The surface this antibody covered was a patch of strands, loops and a helix on a YbgC/FadM family acyl-CoA thioesterase from Acetobacteraceae. It offered a glycine-rich loop, some prolines and several arginines, with glutamates among them. Every structure and binding outcome I describe was a computational prediction, and none came from an assay.

Here was the target: MGAHQIQFRVYYEDTDAGGIVYHARYLGFAERARAEALRGLGISVGDLAHREGIGFVVRQLTVTYHSPLRLDDILSVETVLLELGGARLKLRQEITNCSQGGRRAVVIDVELVCLKQEGMVPVRIKPHHRELLQSLRPSSSE

And here was the starting antibody Fv: VH: QVQLVQSGAEVKKPGASVKVSCKAFGYTYKEDGYHWVRQAPGQGLEWVGWIEPVEGFTNYAQKFQGRVTMTRDTSISTAYMELSRLRSDDTAVYYCARESYKSQIPYIWGQGTMVTVSS VL: DIQMTQSPSSVSASVGDRVTIACRASESIRSYLNWYQQRPGKAPQLLIYAANKLASGVPSRFSGSGSGTDFTLTINSLQPEDFATYYCQQDYSTELTFGGGTKLEIK

Co-folded model of the target and the binder:
């Protein structure tokens, strides 16, 4: 269960000589998933940078590798909001192998900071972005 | 039912610094930020800046950049604003205001602290 | 930064009147506009947030409308306790800005 999901196919460019997805490529899938989660909320990464001069930048992440993905597999990235602070947020992104019965492949916990591009300093997450980001919280009965 | 209590009035000479405190009583969410807003006598409201208490991240209005420092002590639920190199036009009531958890707007206001800068 | 212009700067009205206060932003702020009431000698109090939503405990005679750049605060059936100064404030950008205020005087 999650607030946003998107699927990708594994291509040659994603794999190493051993035929599995190179470990760093999962960060690329996760980044694209985050960008699409924001776009689904009406927040374009391009508009943030161009019109507002701000961006959400990765400060820290932890990646746990459970099982590999291979060429031509379909993966799903589920993105949920874990924490929303004044200038930072934490997301969990779970990557599953749709071609292998939804087997868990990779779990990424990521902390993002809202930065003003001029000077690269943290800035308050704007109230309307905060309101939109809340919809990424897990929809559990809690 | 949050209440914010600010430190008492201050009289300062030009060139000095002032540090105003804002203590929160009651239930607070740890992520709720504090805004500082000032009001010169007979004038409107002017935003000075913001601090979030978890990491201590700050944003200052450009006018105050380089002269204001906002800090906090989470162990006593207190936010601070220090304004340096005071000028006579810094004479104002300085308010702290805590954000609403859901909307992140200034919602619960302190009583204000009068800072008078005179020679 | 986003400049907020209020009009009128003051208004005199009688108990029971309908009063409208305008606020204009220098660029679109969508609906991220708040209204505050400040009684003499007191801190501001939130009245309206998100352009048209009443804050907790605010009487229904207060209402807000508008989006984009033009907003209004309306007080229906003015009461003696409504004597105060009213401020609009945008929270669309990372720096908050307030309007210049509108002083409401009761005849």
């Amino acid at each position: 269960m999650g607030a946003h999901q998107i699927q990708f196919r594994v291509y040659y460019e994603d794999t190493d000589a051993g035929g599995i997805v190179y470990h760093a490529r999962y960060l690329g899938f996760a980044e694209r998933a985050r960008a699409e989660a924001l776009r689904g909320l009406g927040i374009s990464v391009g508009d943030l940078a161009h019109r507002e001069g701000i961006g959400f930048v990765v400060r820290q992440l932890t990646v746990t590798y459970h099982s590999p993905l291979r060429l031509d597999d379909i993966l799903s990235v589920e993105t949920v909001l874990l924490e929303l602070g004044g200038a930072r947020l934490k997301l969990r992104q779970e990557i599953t192998n749709c071609s292998q019965g939804g087997r868990r492949a990779v779990v990424i916990d990521v902390e993002l900071v809202c930065l003003k591009q001029e000077g690269m300093v943290p800035v308050r997450i704007k109230p309307h972005h905060r309101e939109l980001l809340q919809s990424l919280r897990p929809s559990s009965s809690e | 039912q949050v209440q914010l209590v600010q430190s008492g009035a201050e009289v300062k000479k030009p060139g000095a610094s002032v540090k105003v405190s804002c203590k929160a009583f009651g239930y607070t969410y740890k992520e709720d930020g504090y805004h500082w807003v000032r009001q010169a006598p007979g004038q409107g409201l002017e935003w000075v800046g913001w601090i979030e208490p978890v990491e201590g991240f700050t944003n200052y209005a450009q006018k105050f950049q380089g002269r204001v420092t906002m800090t906090r002590d989470t162990s006593i639920s207190t936010a601070y604003m220090e304004l340096s190199r005071l000028r006579s036009d810094d004479t104002a009531v300085y308010y702290c205001a805590r954000e609403s958890y859901k909307s992140q707007i200034p919602y619960i206001w302190g009583q204000g602290t009068m800072v008078t800068v005179s020679s | 930064d986003i400049q907020m212009t209020q009009s009128p700067s003051s208004v005199s009205a009688s108990v029971g009147d309908r009063v409208t206060i305008a606020c204009r932003a220098s660029e679109s702020i969508r609906s991220y506009l708040n209204w505050y009431q400040q009684r003499p000698g007191k801190a501001p109090q939130l009245l309206i947030y998100a352009a048209n939503k009443l804050a907790s405990g605010v009487p229904s005679r207060f209402s807000g409308s508008g989006s984009g750049t033009d907003f209004t605060l309306t007080i229906n059936s003015l009461q003696p306790e409504d004597f105060a100064t009213y401020y609009c404030q945008q929270d669309y950008s990372t720096e908050l800005t307030f309007g210049g205020g509108t002083k409401l005087e009761i005849k």

I number residues sequentially along each chain, without an antibody numbering scheme. At the start, the heavy chain lay across target G85 to R88, the light chain covered target P127 and H128, and both reached target R124. Each round mutated the running best and was compared with it.

Round one tried heavy-chain W50→R, which was predicted to impair binding severely. The tryptophan, in CDR-H2, had rested against target G86 and R124, and with arginine the antibody could not be placed reliably. My inference is that the broad aromatic ring mattered, since such rings lie well against both glycine backbone and arginine.

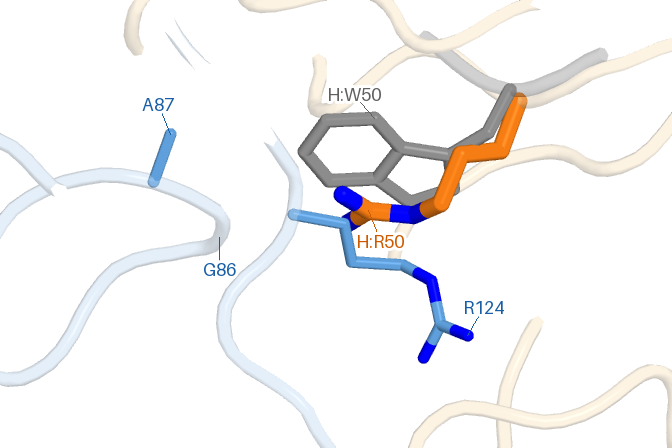
Heavy-chain W50→R is laid onto the earlier design's pose near target G86, A87 and R124, with the old side chain gray, the new one orange and target residues blue. Only one of the repeated predictions is pictured each time, with dashes for its possible hydrogen bonds; the description keeps to bonds found in a majority of the models.

Round two combined heavy-chain Y101→W + light-chain L96→Y, and the calculation strongly disfavored the pair. The tyrosine, in CDR-H3, had only grazed target R137, as had the leucine, in CDR-L3, target R124. No dependable complex emerged. Both mutations added bulk, so crowding was plausible, but I cannot say at which site.

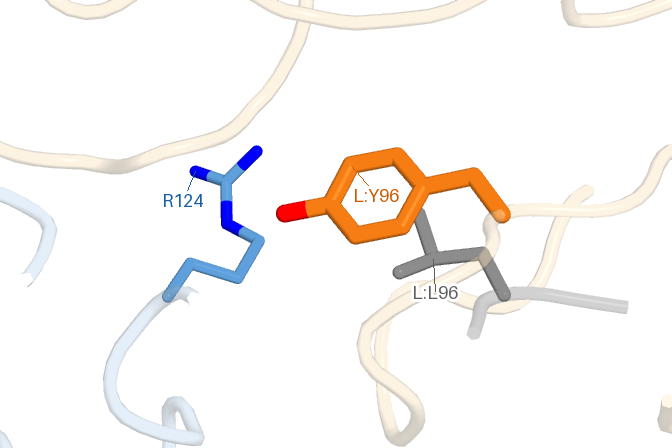
Light-chain L96→Y is shown beside target R124.

In round three, heavy-chain E31→R was predicted to be deleterious. This CDR-H1 glutamate had sat against target G85, and the variant's position on the target was uncertain. A long, positive side chain may have fitted poorly beside that loop, with target R88 nearby.

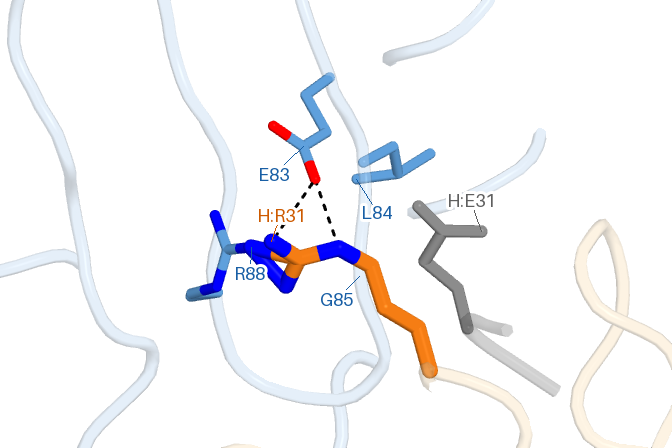
Heavy-chain E31→R appears with target E83, L84, G85 and R88.

Round four took us to CDR-L3 with light-chain D91→S, which the calculation disfavored. The aspartate had leaned on target P127, while the serine variant gave no trustworthy structure. Perhaps serine was too short to fill the same space.

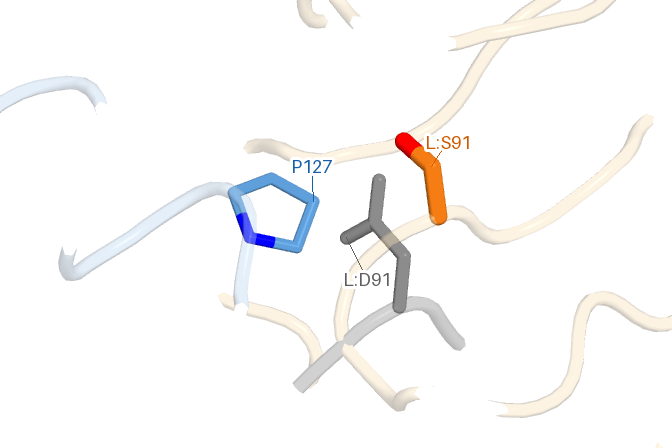
Light-chain D91→S is drawn next to target P127.

Round five paired heavy-chain W50→H + light-chain L96→E and was predicted to impair binding. Both original residues had met target R124, the leucine only faintly, and the tryptophan had also covered target G86. You might expect a glutamate to pair with that arginine, but no reliable complex was there to show it. Histidine's smaller ring may have been a poor substitute, although the mutations were not separated.

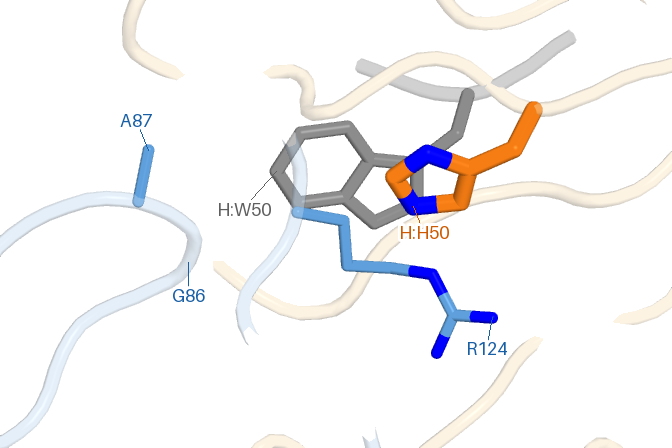
Heavy-chain W50→H is shown with target G86, A87 and R124.

In round six, heavy-chain Q104→A was predicted to improve binding. The CDR-H3 glutamine had lain against target R130. Alanine kept that contact, added one with target P127 and made a backbone hydrogen bond to target R124, while light-chain S93 lost its own backbone hydrogen bond to that arginine. How could a smaller residue touch more? Probably the methyl group let the loop settle closer. This variant became the running best.

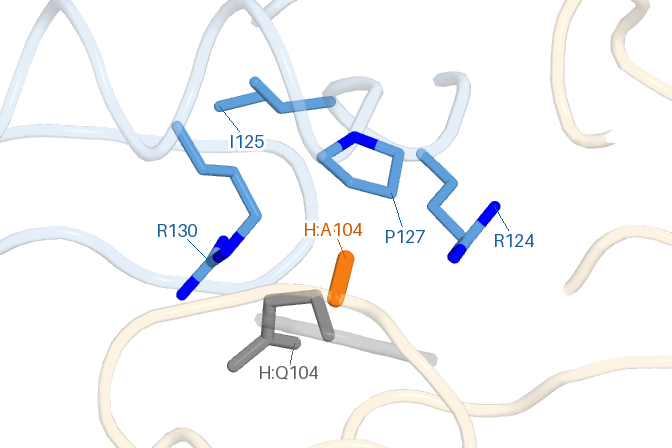
Heavy-chain Q104→A appears among target R124, I125, P127 and R130.

Round seven tested heavy-chain W50→D, which was predicted to be highly deleterious. Without the ring that had covered target G86 and R124, the model found no convincing arrangement. Both charges had now fared badly here, which suggested that a negative charge near the arginine could not replace a large packing surface.

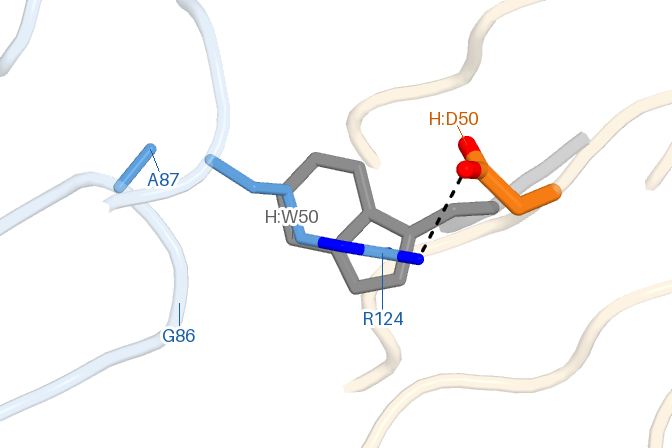
Heavy-chain W50→D is drawn with target G86, A87 and R124.

Heavy-chain W50→E + heavy-chain A104→S came in round eight, and the calculation heavily disfavored them. The mutations removed the tryptophan and altered the alanine lying by target R124, P127 and R130, and the new contacts could not be read with confidence. The earlier rounds made tryptophan loss the likelier cause, leaving serine's own effect unknown.

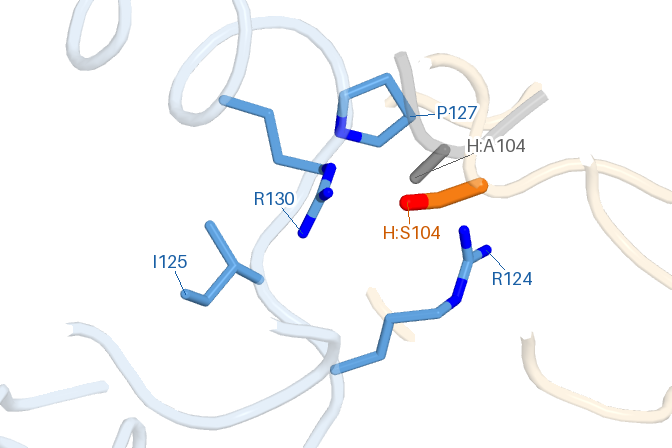
Heavy-chain A104→S is shown near target R124, I125, P127 and R130.

Round nine, heavy-chain Y101→V + heavy-chain S103→A, was predicted to be neutral. In CDR-H3, the tyrosine had brushed target R130, Q134 and R137, and the serine had brushed target R130. Valine made a backbone hydrogen bond to target Q134, alanine held no lasting contact, and light-chain R30 gained a salt bridge to target E52. New contacts thus brought no clear net gain, and neither mutation was kept.

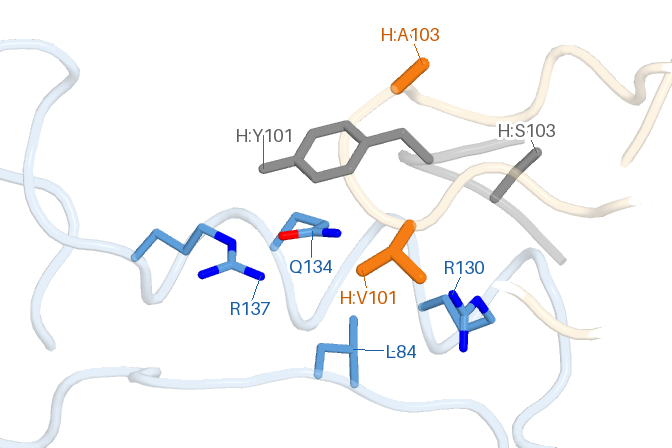
Heavy-chain Y101→V + heavy-chain S103→A appear with target L84, R130, Q134 and R137.

For round ten, the mutations were heavy-chain E31→L + heavy-chain E99→A, and they were predicted to impair binding greatly. In the running best, heavy-chain E31 had touched target L84 and G85, close to the like charge of target E83. Heavy-chain E99, in CDR-H3, had formed a salt bridge with target R124. The variant had no dependable placement. Losing that bridge may have outweighed any relief from repulsion, or leucine may have suited its polar neighbors poorly.

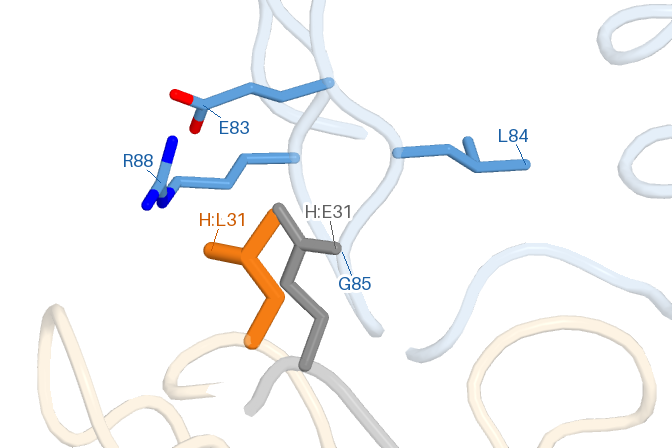
Heavy-chain E31→L is drawn beside target E83, L84, G85 and R88.

Round eleven introduced heavy-chain E55→W, which the calculation strongly disfavored. This CDR-H2 glutamate had formed salt bridges with target R59 and R88, despite lying near target E111. With tryptophan, the binding geometry became uncertain. I infer that pairing with the arginines was worth more than the repulsion cost, though the added bulk may also have hurt.

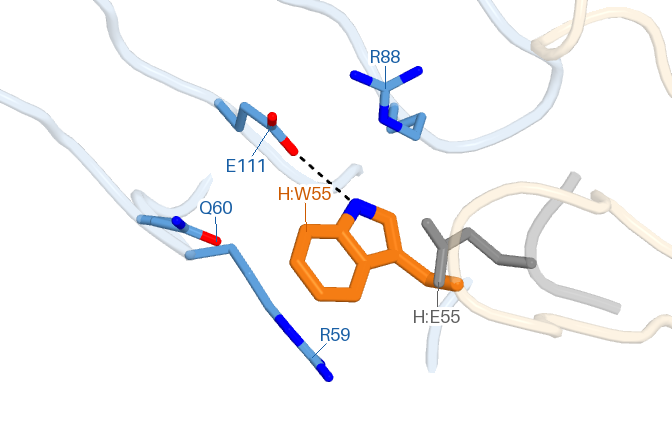
Heavy-chain E55→W is shown with target R59, Q60, R88 and E111.

In round twelve, heavy-chain Y29→D left predicted binding about the same. Neither tyrosine nor aspartate at this CDR-H1 position kept in touch with the target, and the running best stood.

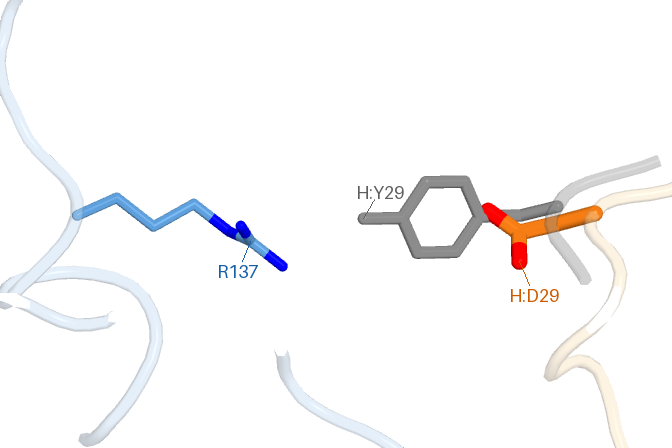
Heavy-chain Y29→D appears with target R137.

Round thirteen tried heavy-chain Y29→S, which was also predicted to be neutral and was not kept. Serine made no persistent contact either. The position seemed tolerant because it lay outside the working interface, even though it belonged to a CDR.

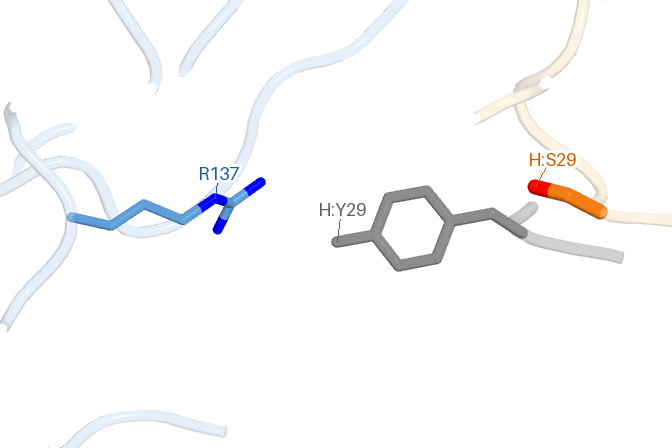
Heavy-chain Y29→S is drawn with target R137.

Round fourteen joined heavy-chain V54→D + heavy-chain A104→Q, a combination predicted to be deleterious. In CDR-H2, aspartate turned valine's glancing contact with target R88 into a salt bridge, and heavy-chain F57 gained contacts with target R88 and V113. The restored glutamine touched target R124 and R130 but lacked alanine's backbone hydrogen bond and its contact with target P127.

Elsewhere, heavy-chain E99 lost its salt bridge to target R124, heavy-chain N59 its hydrogen bond to the backbone of target P122, and heavy-chain E52 its contact with target G86. This fitted round six's preference for alanine, although the aspartate was never tested alone.

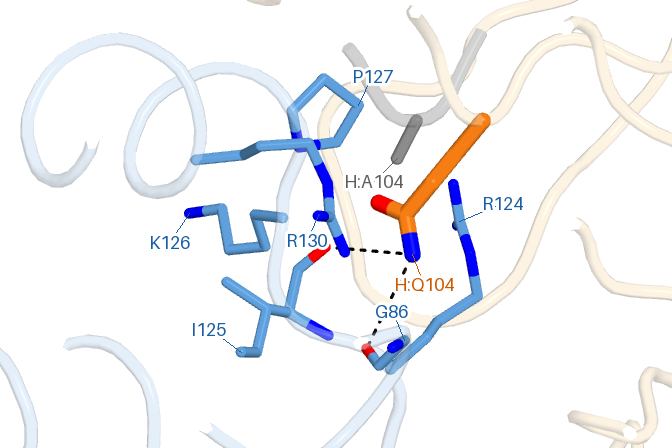
Heavy-chain A104→Q is shown among target G86, R124, I125, K126, P127 and R130.

Round fifteen brought heavy-chain E31→N + heavy-chain G33→L, which were predicted to improve binding greatly. Where glutamate had faced a like charge, asparagine hydrogen-bonded to target E83 and R88. It stayed against target L84 and G85, and its backbone formed a hydrogen bond with that of target G86. Nearby in CDR-H1, glycine had made no stable contact, whereas leucine reached target G86 and R124.

The neighbors adjusted too. Heavy-chain K30 gained a salt bridge to target E83, and heavy-chain W50 traded target G86 for A87 and P122. Heavy-chain H35 let go of target R124, and heavy-chain E52 of target G86. A neutral amide plausibly suited a spot between opposite charges, while leucine filled a gap, but the credit belonged to the pair. Both were carried into the new running best.

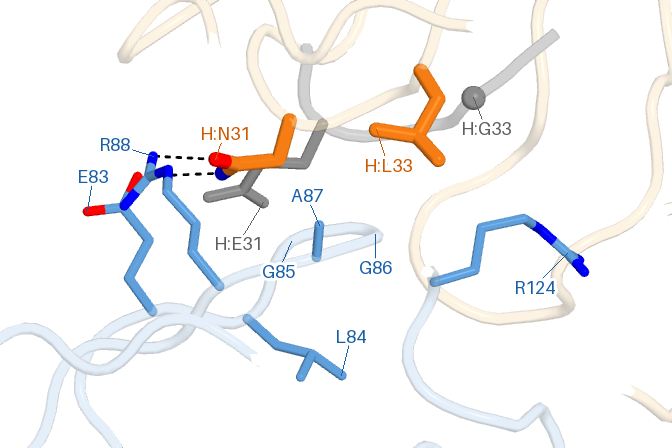
Heavy-chain E31→N + heavy-chain G33→L appear with target E83 through R88 and R124.

In round sixteen, light-chain T94→W was disfavored by the calculation. The CDR-L3 threonine had rested on target V123. Tryptophan kept that contact and reached target I54 and K126, while heavy-chain F57 lost touch with target R88. The larger ring may have nudged the antibody out of position, but the contacts did not clearly explain the result.

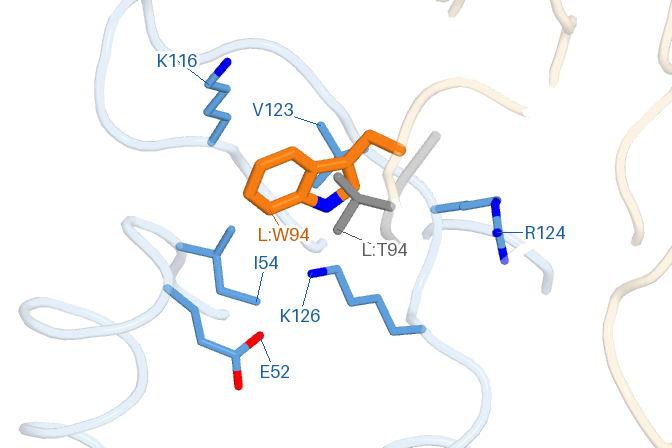
Light-chain T94→W is drawn with target E52, I54, K116, V123, R124 and K126.

Round seventeen tested light-chain D91→N, which was predicted to be beneficial and was kept. Aspartate by now only skimmed target R124 and P127, and asparagine did the same. Heavy-chain A104 regained contact with target R130, and heavy-chain F57 lost its contact with target R88. These shifts offered little explanation. Given serine's result on the starting design, the position may have needed aspartate's size without its charge.

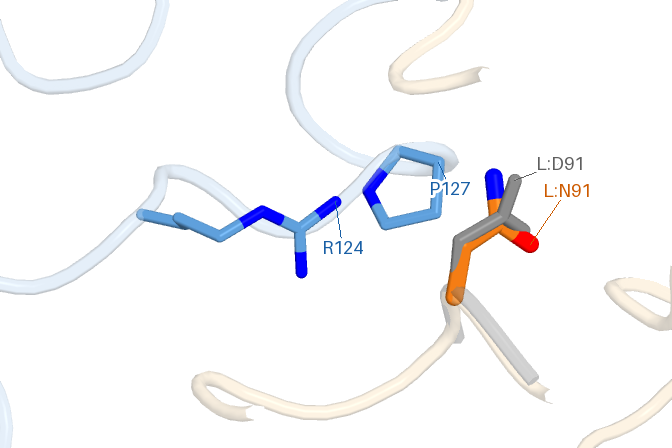
Light-chain D91→N is shown beside target R124 and P127.

That left the overall best, which carried heavy-chain E31→N + heavy-chain G33→L + heavy-chain Q104→A + light-chain D91→N. The calculation favored it by a wide margin over the start, and its interface was modelled with confidence.

Here was its sequence: VH: QVQLVQSGAEVKKPGASVKVSCKAFGYTYKNDLYHWVRQAPGQGLEWVGWIEPVEGFTNYAQKFQGRVTMTRDTSISTAYMELSRLRSDDTAVYYCARESYKSAIPYIWGQGTMVTVSS VL: DIQMTQSPSSVSASVGDRVTIACRASESIRSYLNWYQQRPGKAPQLLIYAANKLASGVPSRFSGSGSGTDFTLTINSLQPEDFATYYCQQNYSTELTFGGGTKLEIK

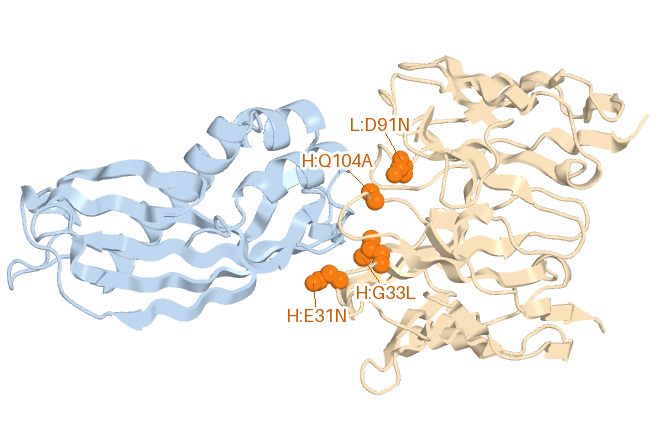
The whole final complex is shown with the target pale blue, the antibody pale orange and the side chains that differ from the start as orange spheres.

So what did this target want from a binder? The predictions favored surrounding target R124, with a large aromatic ring at heavy-chain 50 and a small residue at heavy-chain 104 that allowed a backbone hydrogen bond. Leucine at heavy-chain 33 and a salt-bridging glutamate at heavy-chain 99 added to that setting, though neither was tested alone. Along target E83 to R88, they favored a neutral hydrogen-bonding amide at heavy-chain 31 together with that leucine, and heavy-chain K30 supplied a countercharge to target E83.

They also favored keeping an acid at heavy-chain 55, facing target R59, and placing asparagine at light-chain 91. Heavy-chain F57 covered target P122, and light-chain Y32 and Y92 lay against target H128, but those aromatic positions were never varied.

The things to avoid, by these predictions, were replacing heavy-chain W50, giving up the acids that faced target arginines, putting arginine at heavy-chain 31, shrinking light-chain 91 to serine and putting a bulky ring at light-chain 94. An extra contact was no guarantee of better predicted binding, so each one had to be weighed against what the rest of the interface lost.